# Minibinder changes against a Marinimicrobia lipocalin-like protein

The target was a lipocalin-like domain-containing protein from a Marinimicrobia bacterium.

Target sequence: MKLFTILFTLMMMSCTISNESVINGAWQYVSGNYKSDDSTTNITSDDVKSIKIYSNNHYSLITQFVSSDNFFAHSGLFNLDGESYTESFKIHKNTEKIGKSETFRYELNNNQLIISNDYMREVWEKIEE

Starting minibinder: SLEEIIKKGERVLRNAKVQLTLIYHYQGPGRPPSPSVIRDYAEVLEEARRDLEEVKKDLEELAAQ

The two are predicted to dock like this:
């Protein structure tokens, strides 16, 4: 009886952390691979400074190009469902995107977020302070 | 120096390529671009034109020395 109680208690010490909890916070762009019909382009943080912030079901993105006055930005809702990551646009530089969404595959751990589809793969890194 | 001016020109061309690449992939490859996306392409190319004009002026000044 005592041995069974101790063994049962040890088995109950496991815990899980949800992807919604892990994704919360700030992430910086590290790199991307972008494919077209006859070329592949690799972009890195030497070319682009970009920050994504996730809070609850909201995200915000700001991207600055290293040698440019140009910014790219959008924000809205996000959703994680299985291996699918969806952004639903509420604010967007290209106004025709407002009210629309885009879905990607994602991989996530404590320090790395990878977002991809058939044409691109982006690596993002958690910003730790 | 000539090397520094050439590097500046190469950075201008790289920056334009990076911006055009990202606009293309985020708007959805194979889809007709909206007027907003067409204006984004045009803005990138105009920025590159202005920056290359600066590089050209740097070369002209070097040649005058």
């Amino acid at each position: 009886m005592k041995l069974f109680t101790i063994l049962f208690t040890l088995m109950m010490m496991s815990c899980t952390i949800s992807n919604e909890s892990v994704i919360n916070g700030a992430w910086q762009y590290v790199s991307g691979n972008y494919k077209s019909d006859d070329s592949t382009t690799n972009i890195t943080s030497d070319d682009v400074k970009s920050i994504k912030i996730y809070s609850n079901n909201h995200y915000s993105l700001i991207t600055q190009f290293v040698s440019s006055d140009n910014f790219f930005a959008h924000s809205g809702l996000f959703n994680l469902d299985g291996e699918s990551y969806t952004e639903s646009f509420k604010i967007h530089k290209n106004t025709e995107k407002i009210g629309k969404s885009e879905t990607f595959r994602y991989e996530l751990n404590n320090n790395q977020l990878i977002i991809s589809n058939d044409y691109m793969r982006e690596v993002w890194e958690k910003i730790e302070e | 120096s000539l090397e520094e001016i050439i590097k500046k020109g190469e950075r201008v061309l790289r920056n334009a390529k990076v911006q055009l690449t990202l606009i293309y992939h985020y708007q959805g490859p194979g889809r007709p671009p909206s007027p907003s996306v067409i204006r984004d392409y045009a803005e990138v190319l105009e920025e590159a034109r202005r920056d290359l004009e600066e590089v050209k002026k740097d070369l002209e000044e070097l040649a005058a020395q």

All structures and shifts in binding described here were computed, and none was checked by experiment.

## N15S and Q27N

On the binder's first helix, N15 rested against target S67 and Q27 grazed target K97. Predicted binding was stronger, and this mutant became the incumbent. S15 kept the packing and added a hydrogen bond to the target's V66 backbone, while N27 remained marginal. The short hydroxyl side chain may suit this target loop, though neither change was tested alone.

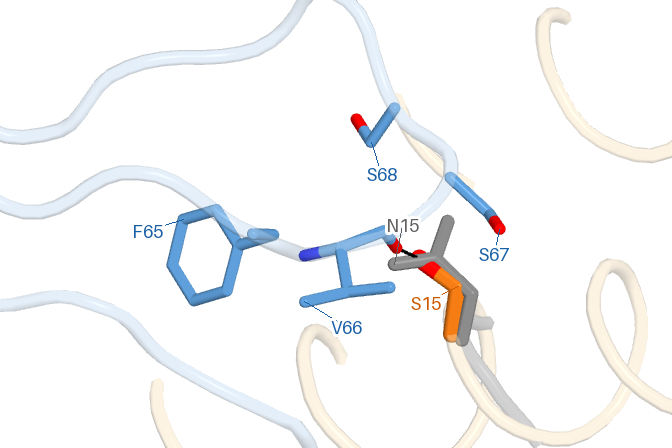
N15S beside target V66 and S67, with the old side chain gray, the new one orange and target residues blue. Only one of the repeated predictions is pictured each time, with dashes for its possible hydrogen bonds; the text counts only contacts that most of the models share.

## S15D, Q19M and E43D

S15 bonded to target V66, Q19 lay against target F65 and hydrogen-bonded to S68 and N70, and second-helix E43 paired with target K93. The result was a large predicted loss. D15 bonded to target S67 instead, M19 kept only the packing, and the shorter D43 lost its salt bridge. Any of these polar losses could have contributed.

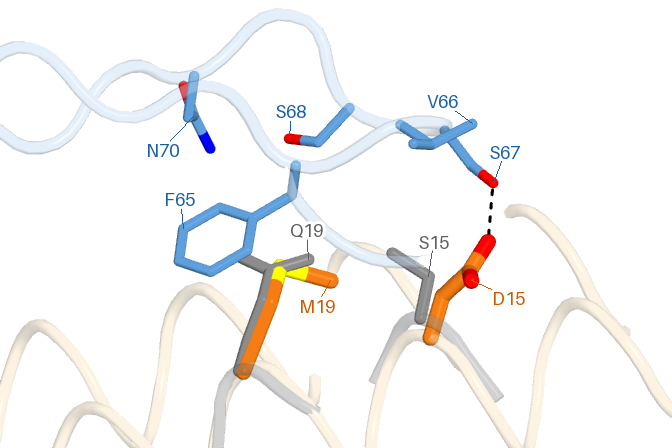
Q19M and S15D with target F65, V66, S67, S68 and N70.

## Q19F, Y26F and S36D

Q19 bonded to target S68 and N70, and S36 to target N94. Y26, late in the first helix, contacted target F72 and M120 and bonded to E122. By the model, this mutant was far less likely to bind. Both phenylalanines retained some packing, but all those hydrogen bonds vanished, which probably outweighed contacts gained elsewhere.

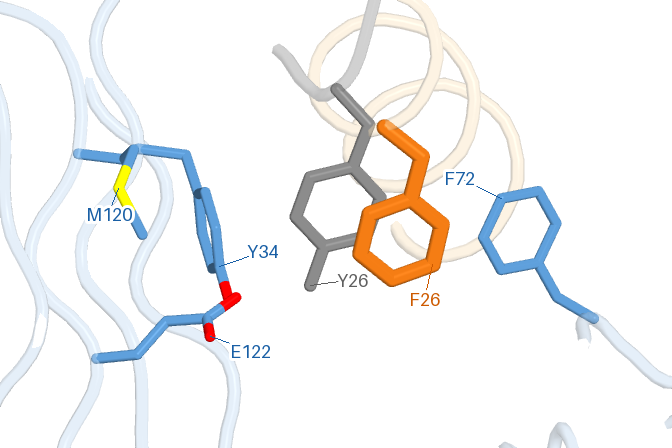
Y26F with target F72, M120 and E122.

## T21A, R31Q and V44A

First-helix T21 nestled against target Y34, T41 and I43, loop residue R31 paired with target E102, and V44 brushed target N70. Predicted binding weakened. A21 reached only target T41 and Q31 had no steady partner, suggesting a cost from thinner packing, the missing salt bridge, or both.

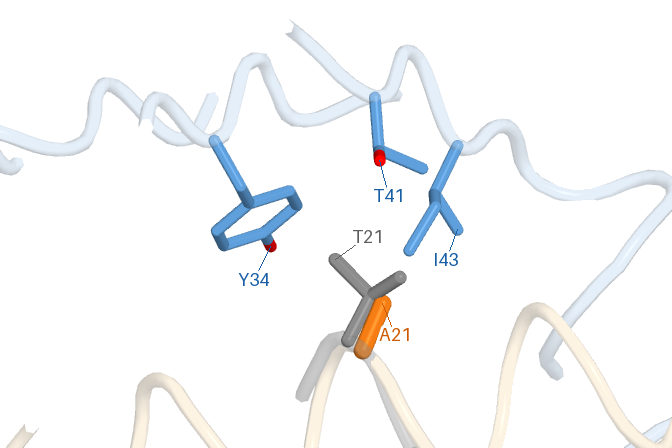
T21A against target Y34, T41 and I43.

## R11V and Y26F

R11 skimmed target S67, while Y26 engaged target F72, M120 and E122. The pair was predicted to be neutral, and the incumbent stayed. V11 remained peripheral and F26 kept only target F72, so the tyrosine hydroxyl appeared dispensable in this setting.

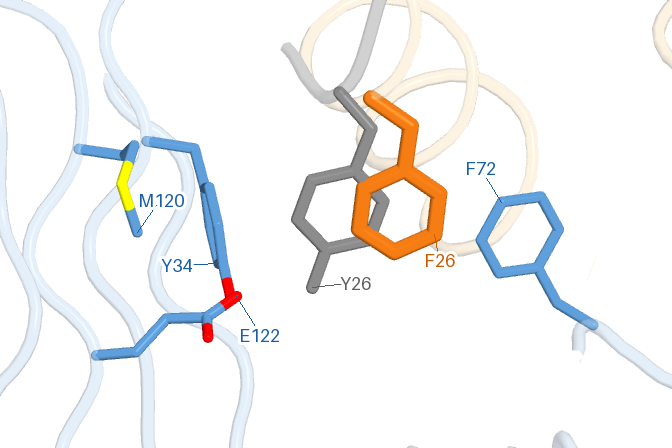
Y26F near target Y34, F72, M120 and E122.

## R14L and K17A

In the first helix, R14 formed a salt bridge with target D47 and bonded to the N42 backbone, and K17 grazed target T41. These changes were predicted to be deleterious. L14 hardly reached target D47, and A17 had no stable contact. Leucine's inability to make either of arginine's polar links was the likelier cause.

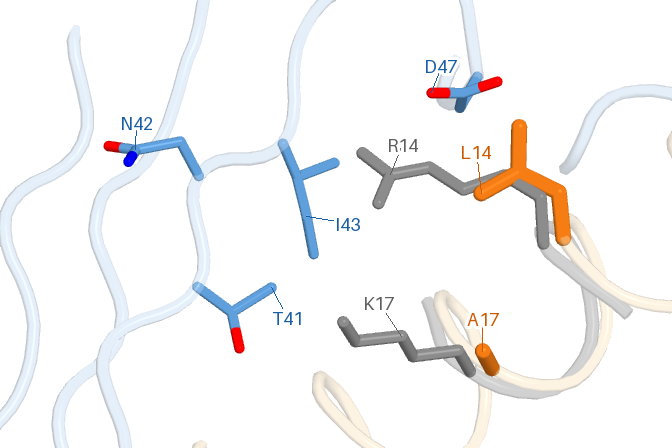
R14L and K17A with target T41, N42 and D47.

## Y26R and P29G

Y26 sat against target F72, M120 and E122, and loop residue P29 against target Y119. The model rated the mutant less likely to bind. R26 kept target F72 and bonded through its backbone to target K97, but G29 lost contact and binder R31 lost its salt bridge. Glycine may have loosened the binder's loop.

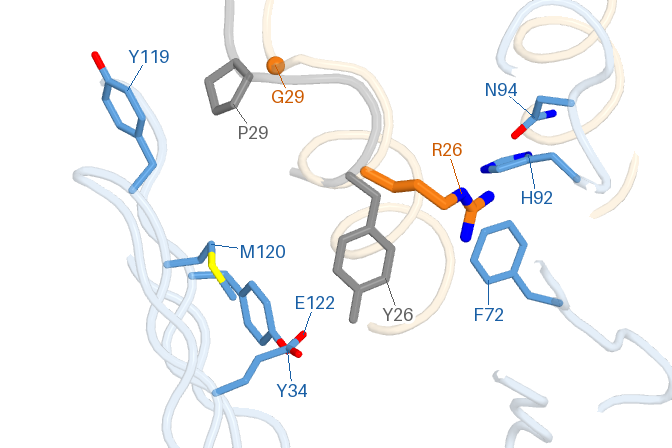
Y26R and P29G with target F72, Y119, M120 and E122.

## A42E, D51N and D58E

These positions lay on the second helix, where A42 and D58 had no steady target contact and D51 just reached target S67. A predicted gain made this mutant the incumbent. The new residues stayed equally peripheral, although binder S36 gained hydrogen bonds to target E96. Contacts at the changed positions did not explain the result.

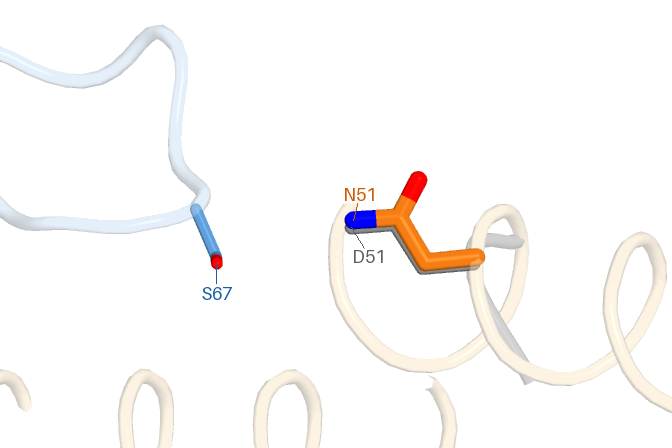
D51N beside target S67.

## H25D and D40T

First-helix H25 leaned on target Y34, K35 and Y119 and bonded to the K35 backbone. Second-helix D40 paired with target K93 and bonded to N94. Predicted binding was weaker. D25 formed a salt bridge with target K97 instead, and T40 merely rested on target K93. The new charge pair apparently could not replace the ring packing and lost bonds.

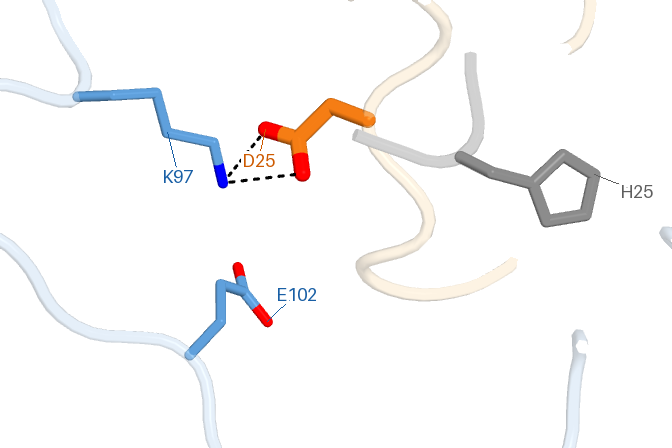
H25D with target K97 and E102, the old binder overlaid on the new pose.

## R14M, L22E and P35M

R14 held target N42 and D47, first-helix L22 sat among target Y34, I43 and F65, and P35 brushed target E96. The predicted loss was large. The binder could not be placed reliably, leaving its new contacts unknown. Forcing glutamate into a hydrophobic patch was a plausible cause, alongside removal of the arginine.

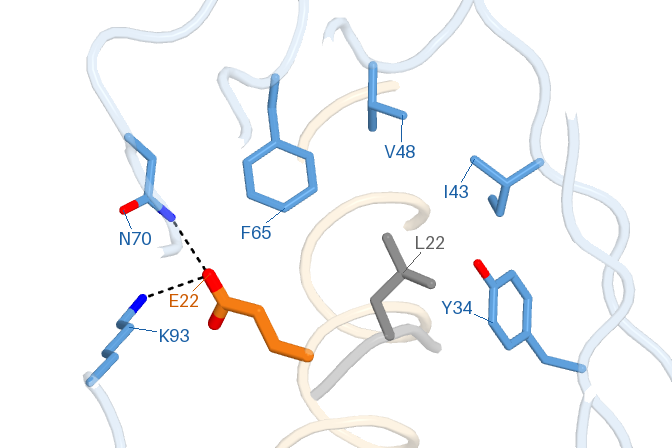
L22E with target Y34, I43 and F65.

## R11E, Q19I and P35F

R11 and P35 lightly touched target S67 and E96, respectively, while Q19 bonded to target S68 and N70. Predicted binding was much weaker. E11 and F35 made no steady contact, and I19 retained only packing against target F65. As with methionine, the missing amide may have mattered.

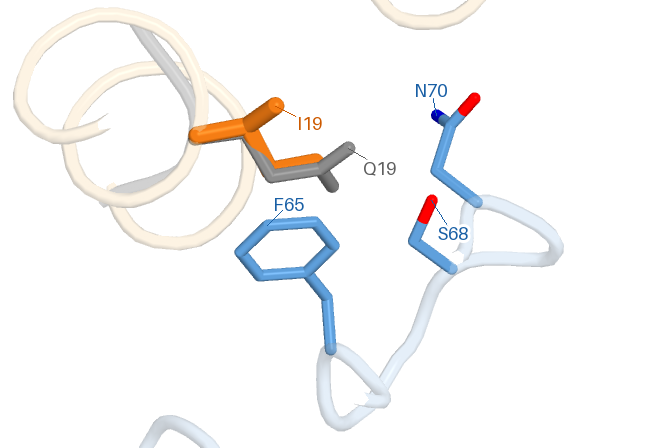
Q19I with target F65, S68 and N70.

## S36D, D40L and E47R

Along the second helix, S36 bonded to target N94 and E96, D40 to target K93 and N94, and E47 to target S68, N70 and the D69 backbone. The combination was predicted to be deleterious. D36 sat near the like-charged target E96, L40 offered only packing, and R47 paired with target D69. That salt bridge seemingly did not offset the lost hydrogen bonds.

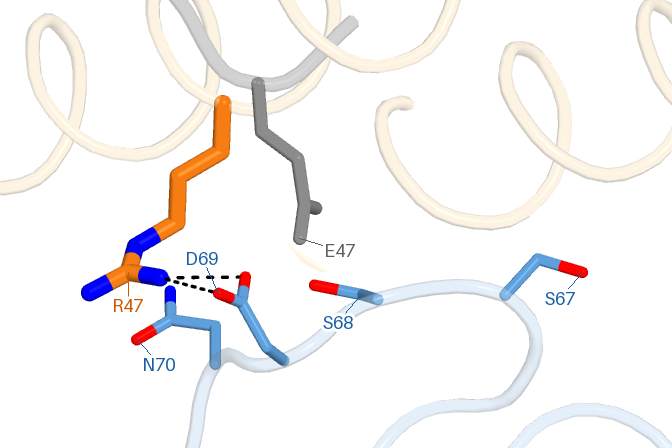
E47R with target S68, D69 and N70.

## R14Y, D40E and V44A

R14 and D40 made salt bridges to target D47 and K93, respectively, and V44 skimmed target N70. The model judged this mutant far less likely to bind. Y14 hydrogen-bonded to target D47, E40 only grazed its partners, and A44 lost contact. Both salt bridges disappeared, hinting that position 14 needed charge and position 40 the right length as well.

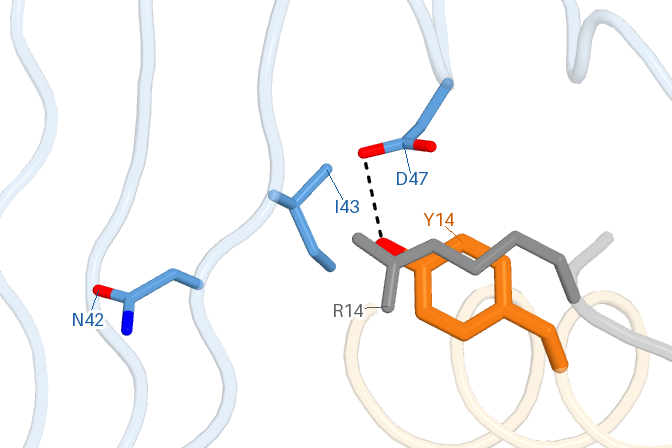
R14Y with target N42, I43 and D47.

## Y26F and E47K

Y26 bonded to target E122, and E47 to the target's S68–N70 loop. A predicted loss followed. F26 still contacted target F72 and K97, while K47 kept only a salt bridge to target D69. Since Y26F had been part of a neutral pair, the lost E47 bonds were the likelier explanation.

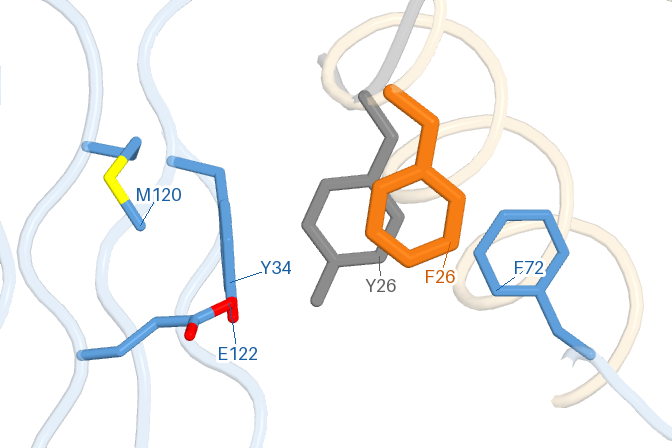
Y26F beside target F72, M120 and E122.

## V18L, P29V and R31P

First-helix V18 lay against target I43 and D47, P29 met target Y119, and R31 paired with target E102. These changes were predicted to be strongly deleterious. L18 and V29 kept the same partners, but P31 had none. Beyond the lost salt bridge, moving a proline may have distorted the binder's loop.

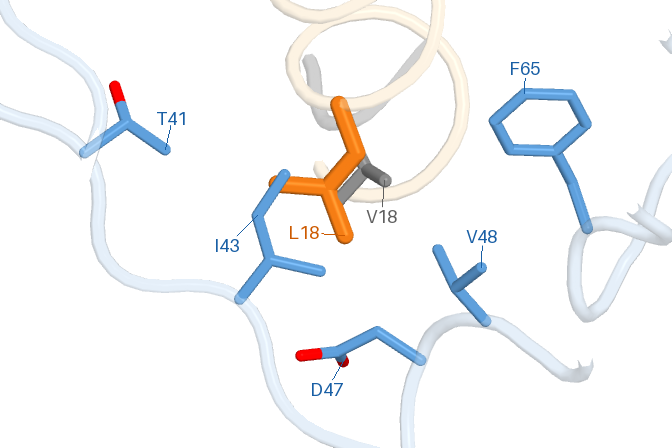
V18L with target I43, D47 and F65.

## Q19Y and S36E

Q19 hydrogen-bonded to target S68 and N70, and S36 to target N94 and E96. Predicted binding fell sharply. Y19 lay against target F65 and N70 without those bonds. E36 found new bonds around target T95 but brought negative charge near target E96. Either the lost amide or that repulsion could have been responsible.

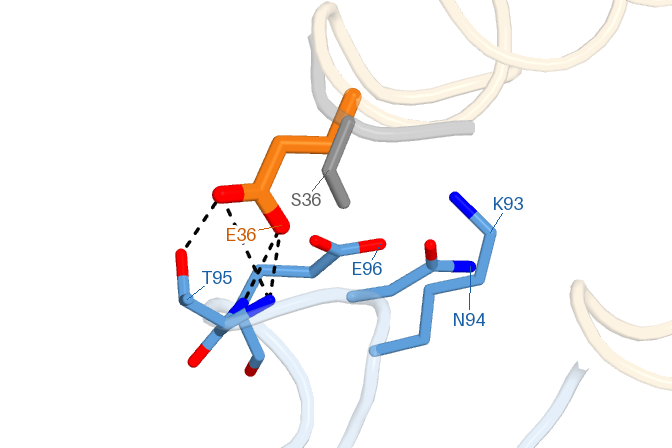
S36E with target N94, T95 and E96.

## Q19Y and Y24F

Q19 linked to target F65, S68 and N70, while Y24 scarcely reached the target's S36. The mutant was much less likely to bind, by the model. F24 settled against that serine, and Y19 again packed without hydrogen bonding. Every mutant replacing Q19 had a large predicted loss, implicating its amide, although it was never changed alone.

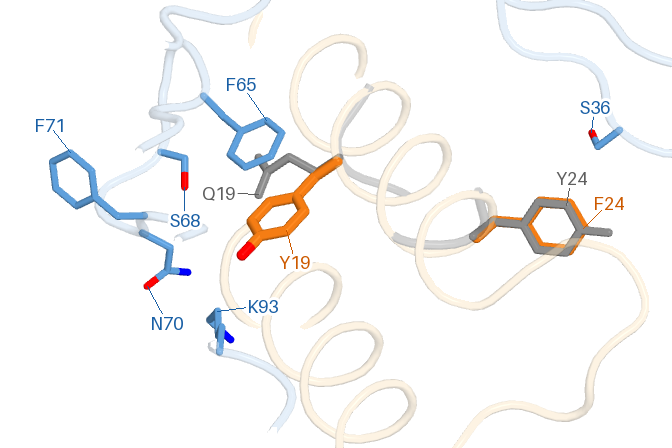
Q19Y and Y24F with target S36, F65, S68 and N70.

## Y26K, S36A and D40A

Y26 contacted target F72, K97, M120 and E122, while S36 and D40 together held target K93, N94 and E96. Predicted binding was weaker. K26 retained target F72 and K97, but the alanines made little or no contact. Stripping polar links from the second helix probably contributed.

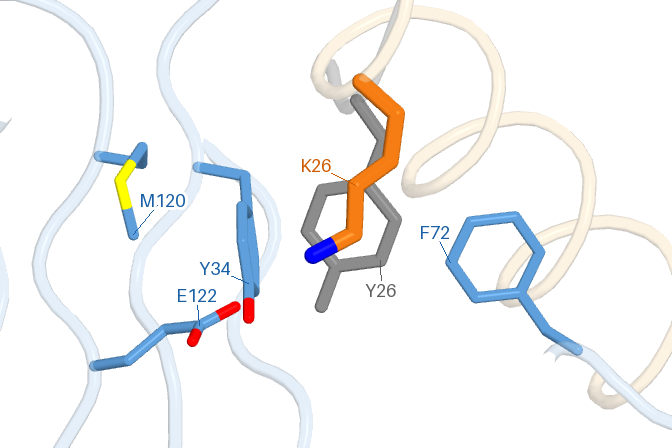
Y26K with target F72, M120 and E122.

## N15S, Q27N, A42E, D51N and D58E together

The last incumbent carried these changes and was the best design overall. Its interface was confidently modelled, and its predicted binding was far stronger than the starting design's.

Final sequence: SLEEIIKKGERVLRSAKVQLTLIYHYNGPGRPPSPSVIRDYEEVLEEARRNLEEVKKELEELAAQ

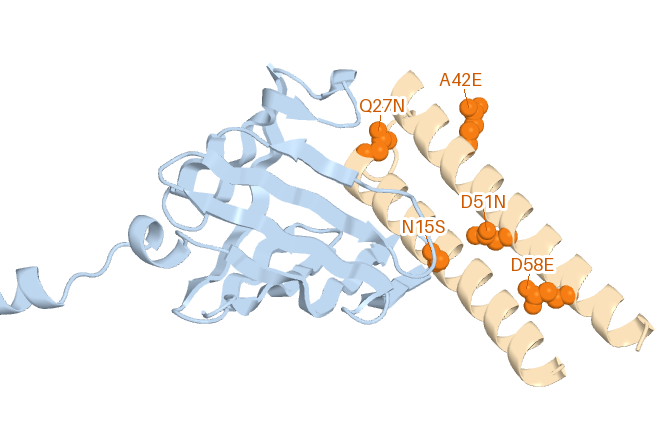
The final complex, with the target pale blue, the binder pale orange and side chains that differ from the start as orange spheres.

On the binder's first helix, the predictions favored V18, T21, L22 and H25 covering the target surface around Y34, I43 and F65. They also favored polar anchors: positive R14 for target D47, small S15 for the target's V66 backbone, and especially the Q19 amide for target S68 and N70. Position 26 appeared to accept tyrosine or phenylalanine against target F72.

Beyond that helix, they favored keeping P29 and R31 in the loop, small polar S36 by target N94 and E96, short acidic D40 by target K93, and E47 bonded to the target's S68–N70 loop. They argued against charge at position 22, acids facing target E96, and trading hydrogen bonds for bulk or a lone salt bridge. Because changes came in groups, each of these preferences remains an inference.